User: The target is an ArsR/SmtB family transcription factor from Fibrella forsythiae, and the binder is a nanobody, both numbered sequentially.

Target: MPYQPTSTFEQAAYLLKGIAHPLRMQILKLLEQTPGLSVTDLMDRLQAEQSLVSHHLTRMRRKGLVVAEREGKNAYYSLSDQRFVTIIDLILDSRQLKALLGKAARGLAT

Starting nanobody: EVQLVESGGGVVQPGGSLRLSCVASRIDIGLKVMAWYRQTPGNQRDWLATIISDKKKIYADSVKGRFTVSRDNAKNTVYLQMNSLRPEDTALYYCRDASRDYWGQGTLVTVSS

The predicted pose of the binder on its target:
Amino acid sequence: MPYQPTSTFEQAAYLLKGIAHPLRMQILKLLEQTPGLSVTDLMDRLQAEQSLVSHHLTRMRRKGLVVAEREGKNAYYSLSDQRFVTIIDLILDSRQLKALLGKAARGLAT
Amino acid sequence: EVQLVESGGGVVQPGGSLRLSCVASRIDIGLKVMAWYRQTPGNQRDWLATIISDKKKIYADSVKGRFTVSRDNAKNTVYLQMNSLRPEDTALYYCRDASRDYWGQGTLVTVSS
Repeated sequence: MPYQPTSTFEQAAYLLKGIAHPLRMQILKLLEQTPGLSVTDLMDRLQAEQSLVSHHLTRMRRKGLVVAEREGKNAYYSLSDQRFVTIIDLILDSRQLKALLGKAARGLAT
Repeated sequence: EVQLVESGGGVVQPGGSLRLSCVASRIDIGLKVMAWYRQTPGNQRDWLATIISDKKKIYADSVKGRFTVSRDNAKNTVYLQMNSLRPEDTALYYCRDASRDYWGQGTLVTVSS
């Protein structure tokens, strides 16, 4: 018998794994900025190929990270929950990430 | 080179109305997802509305029921009708082709008694 609700943290980890990809983080940030973007809008903003963007959108939708509405031949995407971007922003604001980015850019730019 | 020109801003009293226009050239706005934003000094731009088609429009909660986005494809123009304006609506307003990372000069709206 399961002695604890480990499924709660397993489901939370499942959602976090769905976010943990550079392109997916960028998609979520773009959808925060502008709800209702098509695959073509995202391709153009990301400078990425359609198949790659569609691949990630399909997986994100299946995990409930984005919602899609059809209009004519196209699907238009929005965030399912703003809190997924809040998580990304907390990481982007962390001292740890800022220190890593500073070193990668030049160490201490002078 | 895409050209989007916002206009229609001005000074208005609280409770008043304004209609902003965004005239586009070098793109067909009927084929694009278009959006409106605003910015107050020292802050990032806030999204207000997206028009996907004449039948599908999305609004930020802060303006839902007060602002209406529309377009006239023959004039290649997007509109933002702003009603029941409040002092906190004072901002620089921008339109944008959602597929491009470009910001024009915007049009200033001031709501003040």

Where is the site?

Expert: It spans the target's helical Q33, D41, D44 and R45, loop residues T34 to L37, and strand residues E69, E71, Y76 and S78. Nothing here is measured in a lab: structures and outcomes alike are computed.

User: Does K56L, in CDR2, give better predicted affinity than the start has?

Expert: Yes, better. K56 forms a salt bridge with target E69, whereas leucine packs against target E71. Nonpolar contact with a glutamate's carbons may be worth more here than the charge pair. This becomes the current lead.

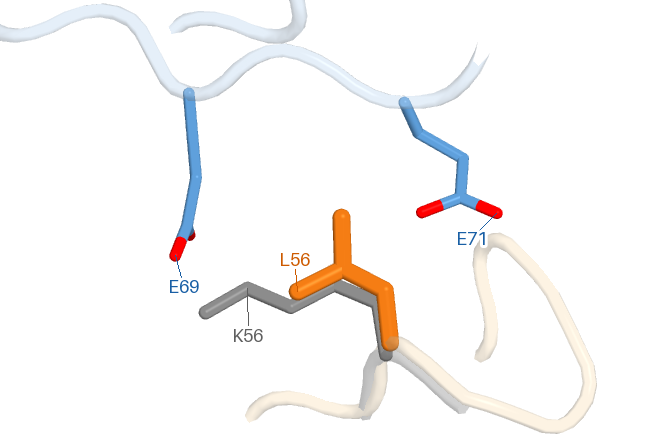
K56L beside target E69 and E71, with the old side chain gray, the new one orange and target residues blue. Each close-up shows one of several predicted models, with close polar atoms joined by dashes; only those that persist from model to model count as bonds in the text.

User: Is L56K with S99V, R100Y and D101N an upgrade?

Expert: No, a large predicted downgrade, with no reliable pose. In the current lead, CDR3's S99 rests on target D41, R100 grazes target R45, and D101 forms a salt bridge with it. This trial alters all three and undoes leucine 56, so no single mutation can be blamed.

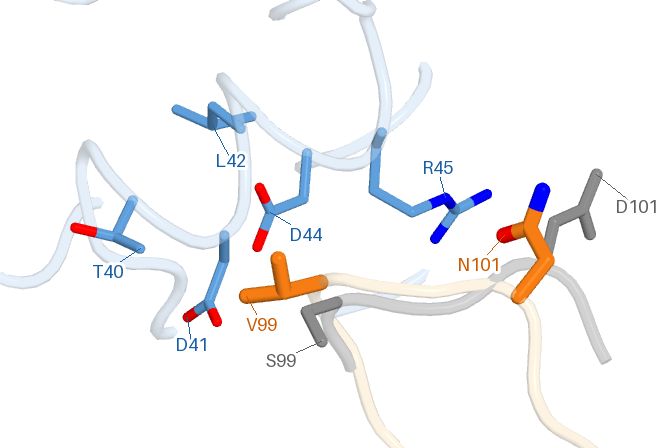
S99V and D101N overlaid on the earlier pose, near target D41, D44 and R45.

User: So if I introduce I52W, L56W, R100Y and D101Y, does binding go down?

Expert: Yes, it is predicted to drop sharply, and the nanobody docks differently. CDR2's I52 normally nestles against target G36, E71 and Y76. The tryptophans instead land around target K98, and the tyrosines around target Q26 to Q33. Four aromatics may be too bulky for the original fit.

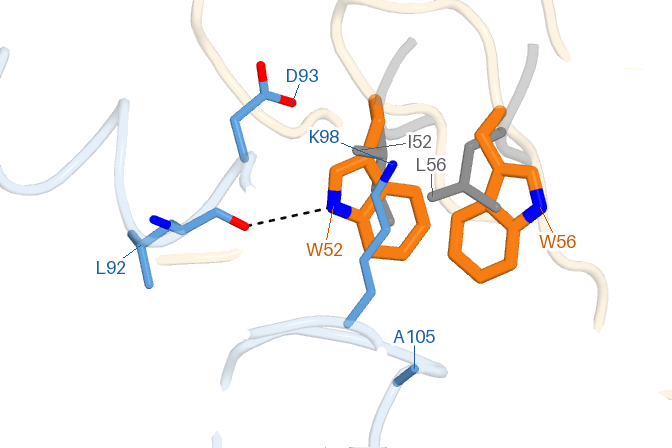
I52W and L56W near target L92, D93, K98 and A105, with the earlier binder overlaid on the variant's pose.

User: Do L56D, I58L, A98Q and D101Y together improve affinity?

Expert: No, predicted affinity is far poorer, and the placement is uncertain. Aspartate 56 would bring negative charge toward target E69 and E71, and tyrosine 101 cannot keep the salt bridge to target R45. Either could hurt, but the other mutations cloud the cause.

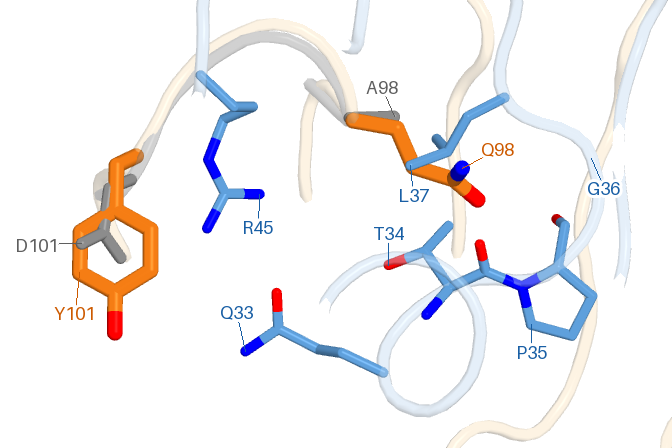
A98Q and D101Y overlaid on the earlier pose, near target Q33 to L37 and R45.

User: Is V33Y with I52N, S53P and R96L an upgrade?

Expert: No, the model finds a major downgrade and no dependable pose. Binder V33 and I52 both lean on target Y76, while S53 hydrogen-bonds to target E71 and R96 to target Q33. Proline and leucine cannot make those side-chain bonds, though their separate costs are unknown.

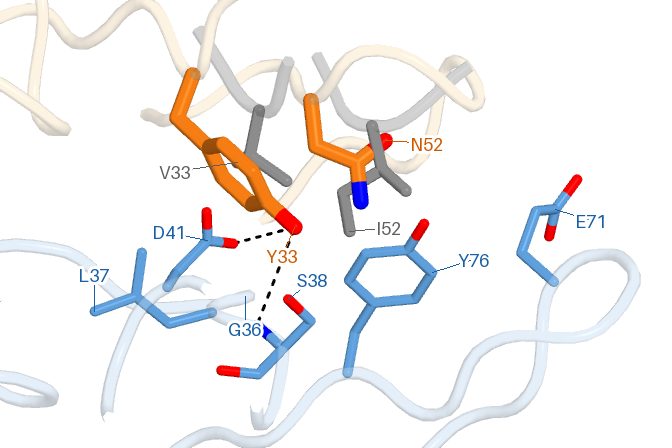
V33Y and I52N near target G36, D41, E71 and Y76.

User: If I introduce just I58V, does binding go down?

Expert: Yes, predicted binding falls steeply. CDR2's I58 only brushes target P35, G36 and S78, yet valine yields no trustworthy pose. Such light contacts don't explain so large a loss.

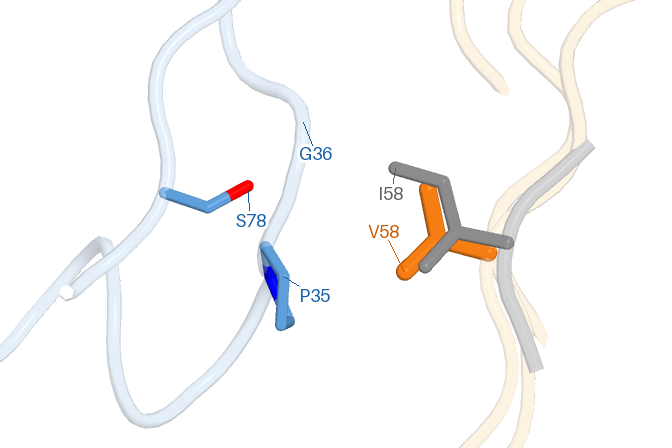
I58V beside target P35, G36 and S78.

User: Does V33W give better affinity than the current lead has?

Expert: No, far poorer in the prediction, with no settled pose. CDR1's V33 sits against target D41 and Y76, where a double ring probably lacks room.

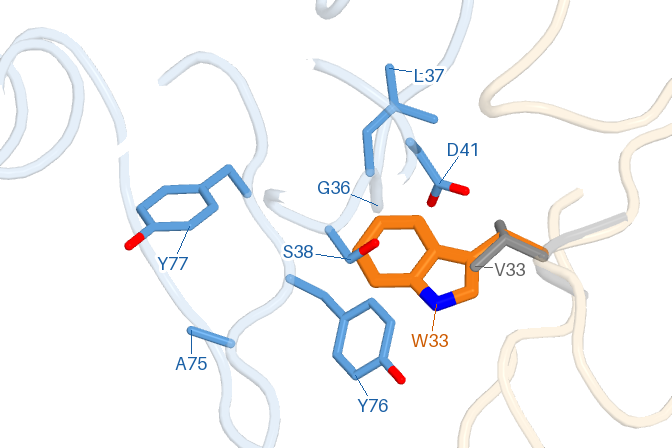
V33W overlaid on the earlier pose, near target L37, D41 and Y76.

User: Is T50I an upgrade?

Expert: No, a severe computed downgrade, without a credible pose. CDR2's T50 hydrogen-bonds to the backbone of target P35. Isoleucine is similarly branched but larger and lacks the hydroxyl, which suggests that this bond helps anchor the target's loop.

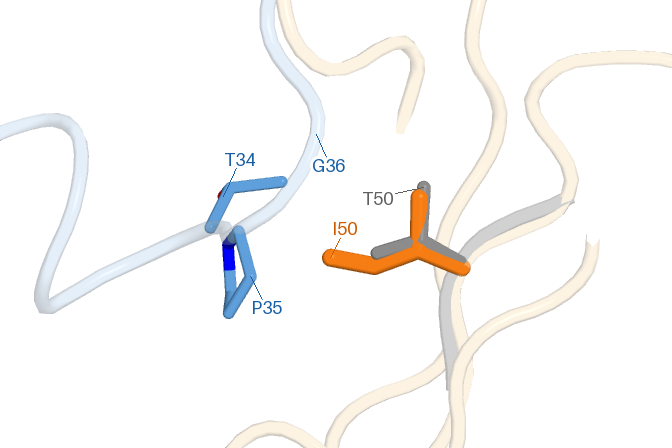
T50I overlaid on the earlier pose, beside target T34, P35 and G36.

User: With R100N, does binding go down?

Expert: Yes, it is expected to drop heavily. Both side chains merely skim target R45, but neighboring binder D101 stops packing against it. The harm may be indirect, through the shape of CDR3.

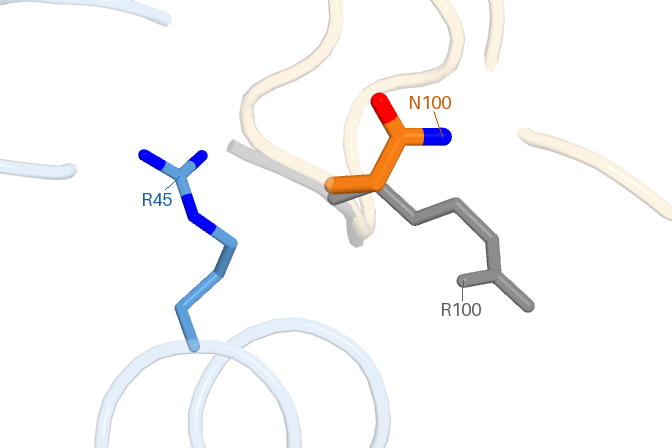
R100N beside target R45.

User: Does V33M give better affinity?

Expert: No, modelled affinity is much poorer, and no convincing pose emerges. Methionine is hydrophobic like valine but longer, so the space by target D41 and Y76 seems to need a compact shape.

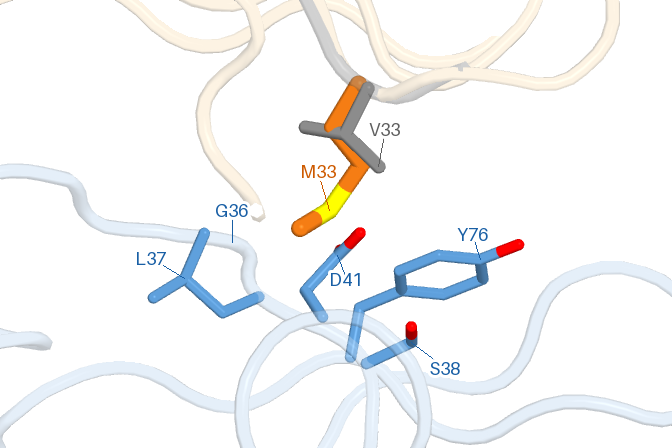
V33M overlaid on the earlier pose, near target L37, D41 and Y76.

User: Is A98G an upgrade?

Expert: Yes, a predicted upgrade, and it joins K56L in the current lead. Either residue hydrogen-bonds to target R45 through its own backbone, so the contacts don't explain the gain. Glycine may let CDR3 settle more comfortably.

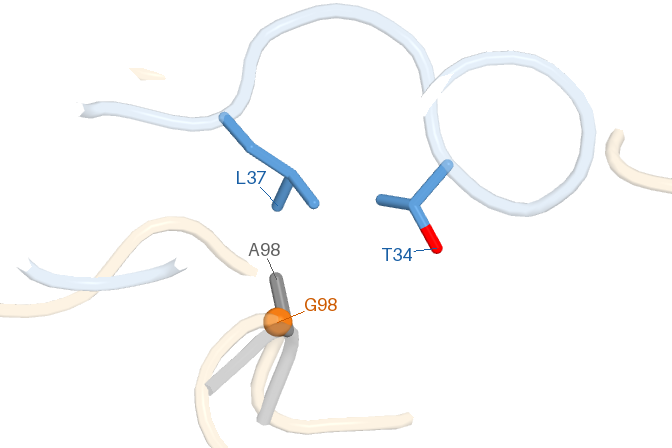
A98G near target T34 and L37.

User: So if I introduce D101R, does binding go down?

Expert: Yes, computed binding drops a long way. Binder 101 loses its salt bridge and packing with target R45, keeping only a glancing contact, and binder S99 shifts from target D41 to D44. Repulsion between the two arginines is a likely cause.

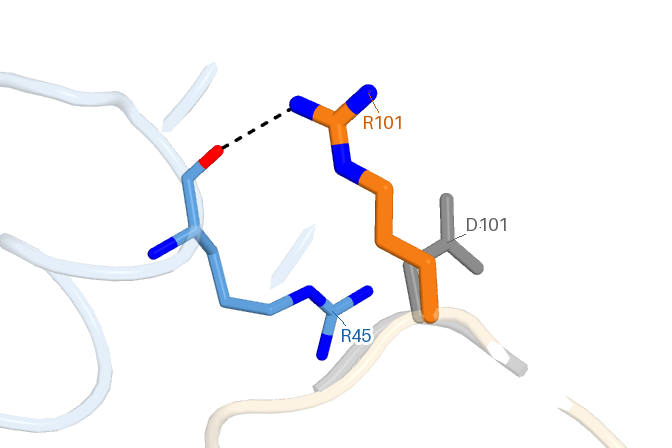
D101R beside target R45.

User: Do L31S, S99G, R100S and D101N together give better affinity?

Expert: Yes, better predicted affinity, and all four carry into the current lead. N101 trades the salt bridge for hydrogen bonds to both the side chain and backbone of target R45, while still packing against it. S100 adds a bond to that arginine from its own backbone. G99 gives up serine's packing on target D41, and CDR1's position 31 has no steady contact either way. The richer bonding plausibly helps, but no mutation earns the credit alone, and D101N also appears in an earlier combination that fares badly.

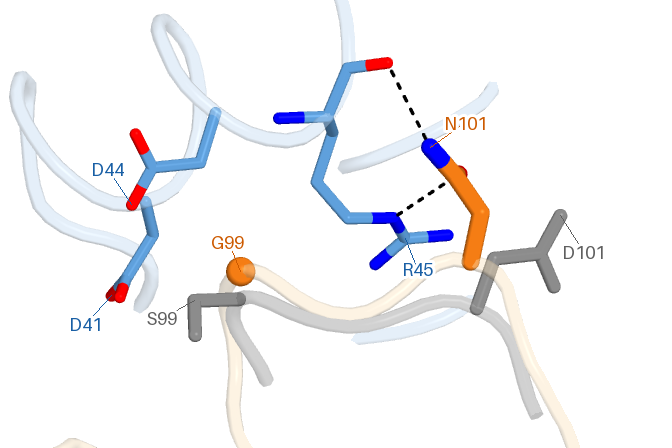
S99G and D101N near target D41, D44 and R45.

User: Is A35S an upgrade?

Expert: No, a large predicted downgrade. This CDR1 position makes only faint contact with target T34 before and after, leaving the loss unexplained. A hydroxyl might disturb the nanobody's own packing.

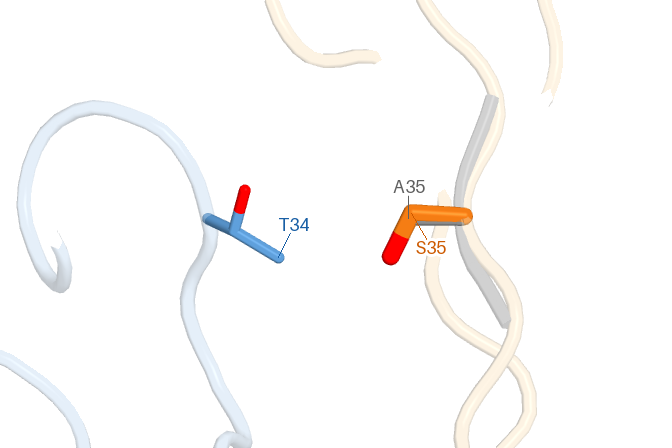
A35S beside target T34.

User: If I introduce G99V, does binding go down?

Expert: Yes, the prediction drops steeply. Where glycine lightly touches the target's helix, valine packs on target L37, D41 and R45 and bonds to R45 through its backbone. Other contacts form too, but binder V33 loses target D41 and binder I52 loses target E71. The branched side chain seems to nudge the nanobody out of its seat.

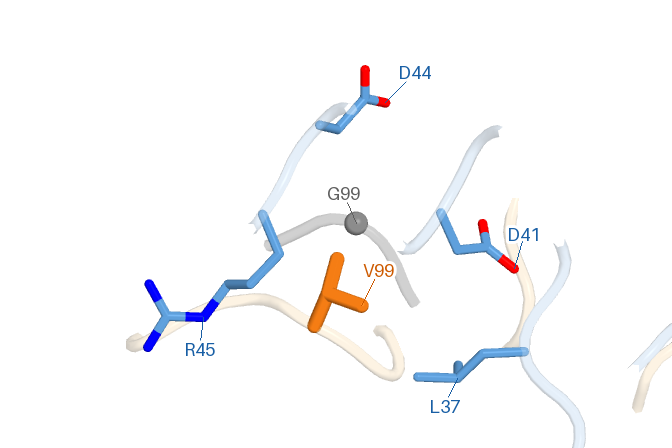
G99V near target L37, D41, D44 and R45.

User: Does V33I give better affinity than the current lead has?

Expert: No, poorer predicted affinity, though the loss is less severe than with tryptophan or methionine. Isoleucine keeps target Y76 but swaps D41 for L37. Binder I58 gains packing on target P35, while I52 loses target G36. Even one extra carbon appears to shift the fit.

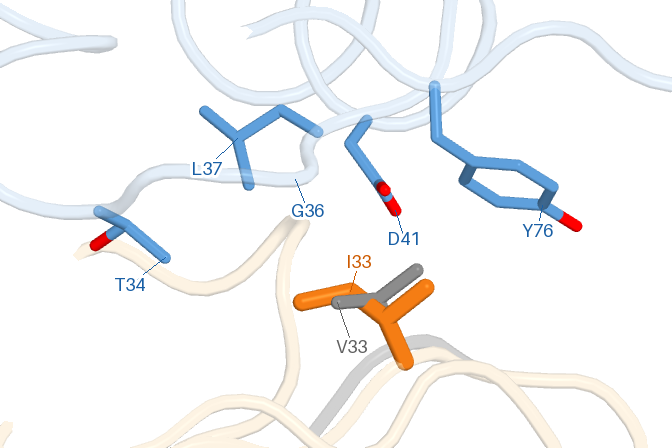
V33I near target G36, L37, D41 and Y76.

User: Which design comes out best, and what does this target want?

Expert: The best carries L31S, K56L, A98G, S99G, R100S and D101N. It is predicted to bind far better than the start, with a confidently modelled interface.

Its sequence: EVQLVESGGGVVQPGGSLRLSCVASRIDIGSKVMAWYRQTPGNQRDWLATIISDKLKIYADSVKGRFTVSRDNAKNTVYLQMNSLRPEDTALYYCRDGGSNYWGQGTLVTVSS

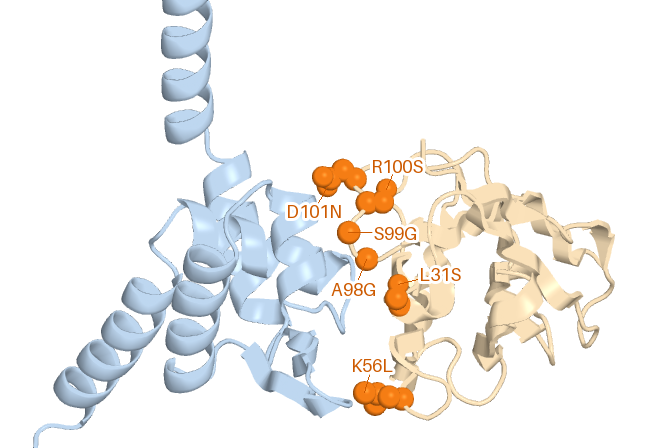
The whole final complex, with the target pale blue, the binder pale orange and side chains that differ from the start as orange spheres.

The predictions favor compact hydrophobic side chains at binder V33 and I52, both against target Y76, and leucine at 56, which now packs on target E69. They favor keeping T50's hydroxyl for the backbone of target P35, along with I58 and A35 despite their light contacts.

Binder Y37 and W47, never varied, hold the target's Q33 to P35 stretch. S53 bonds to target E71 and R96 to target Q33, though neither is changed on its own.

Around target R45, the predictions favor a small, polar CDR3, with glycines at 98 and 99, serine at 100 and asparagine at 101, so that backbone and amide groups surround the arginine with hydrogen bonds. They disfavor anything larger than valine at 33, valine at 99, asparagine at 100 alongside D101, arginine at 101, and several bulky aromatics added together.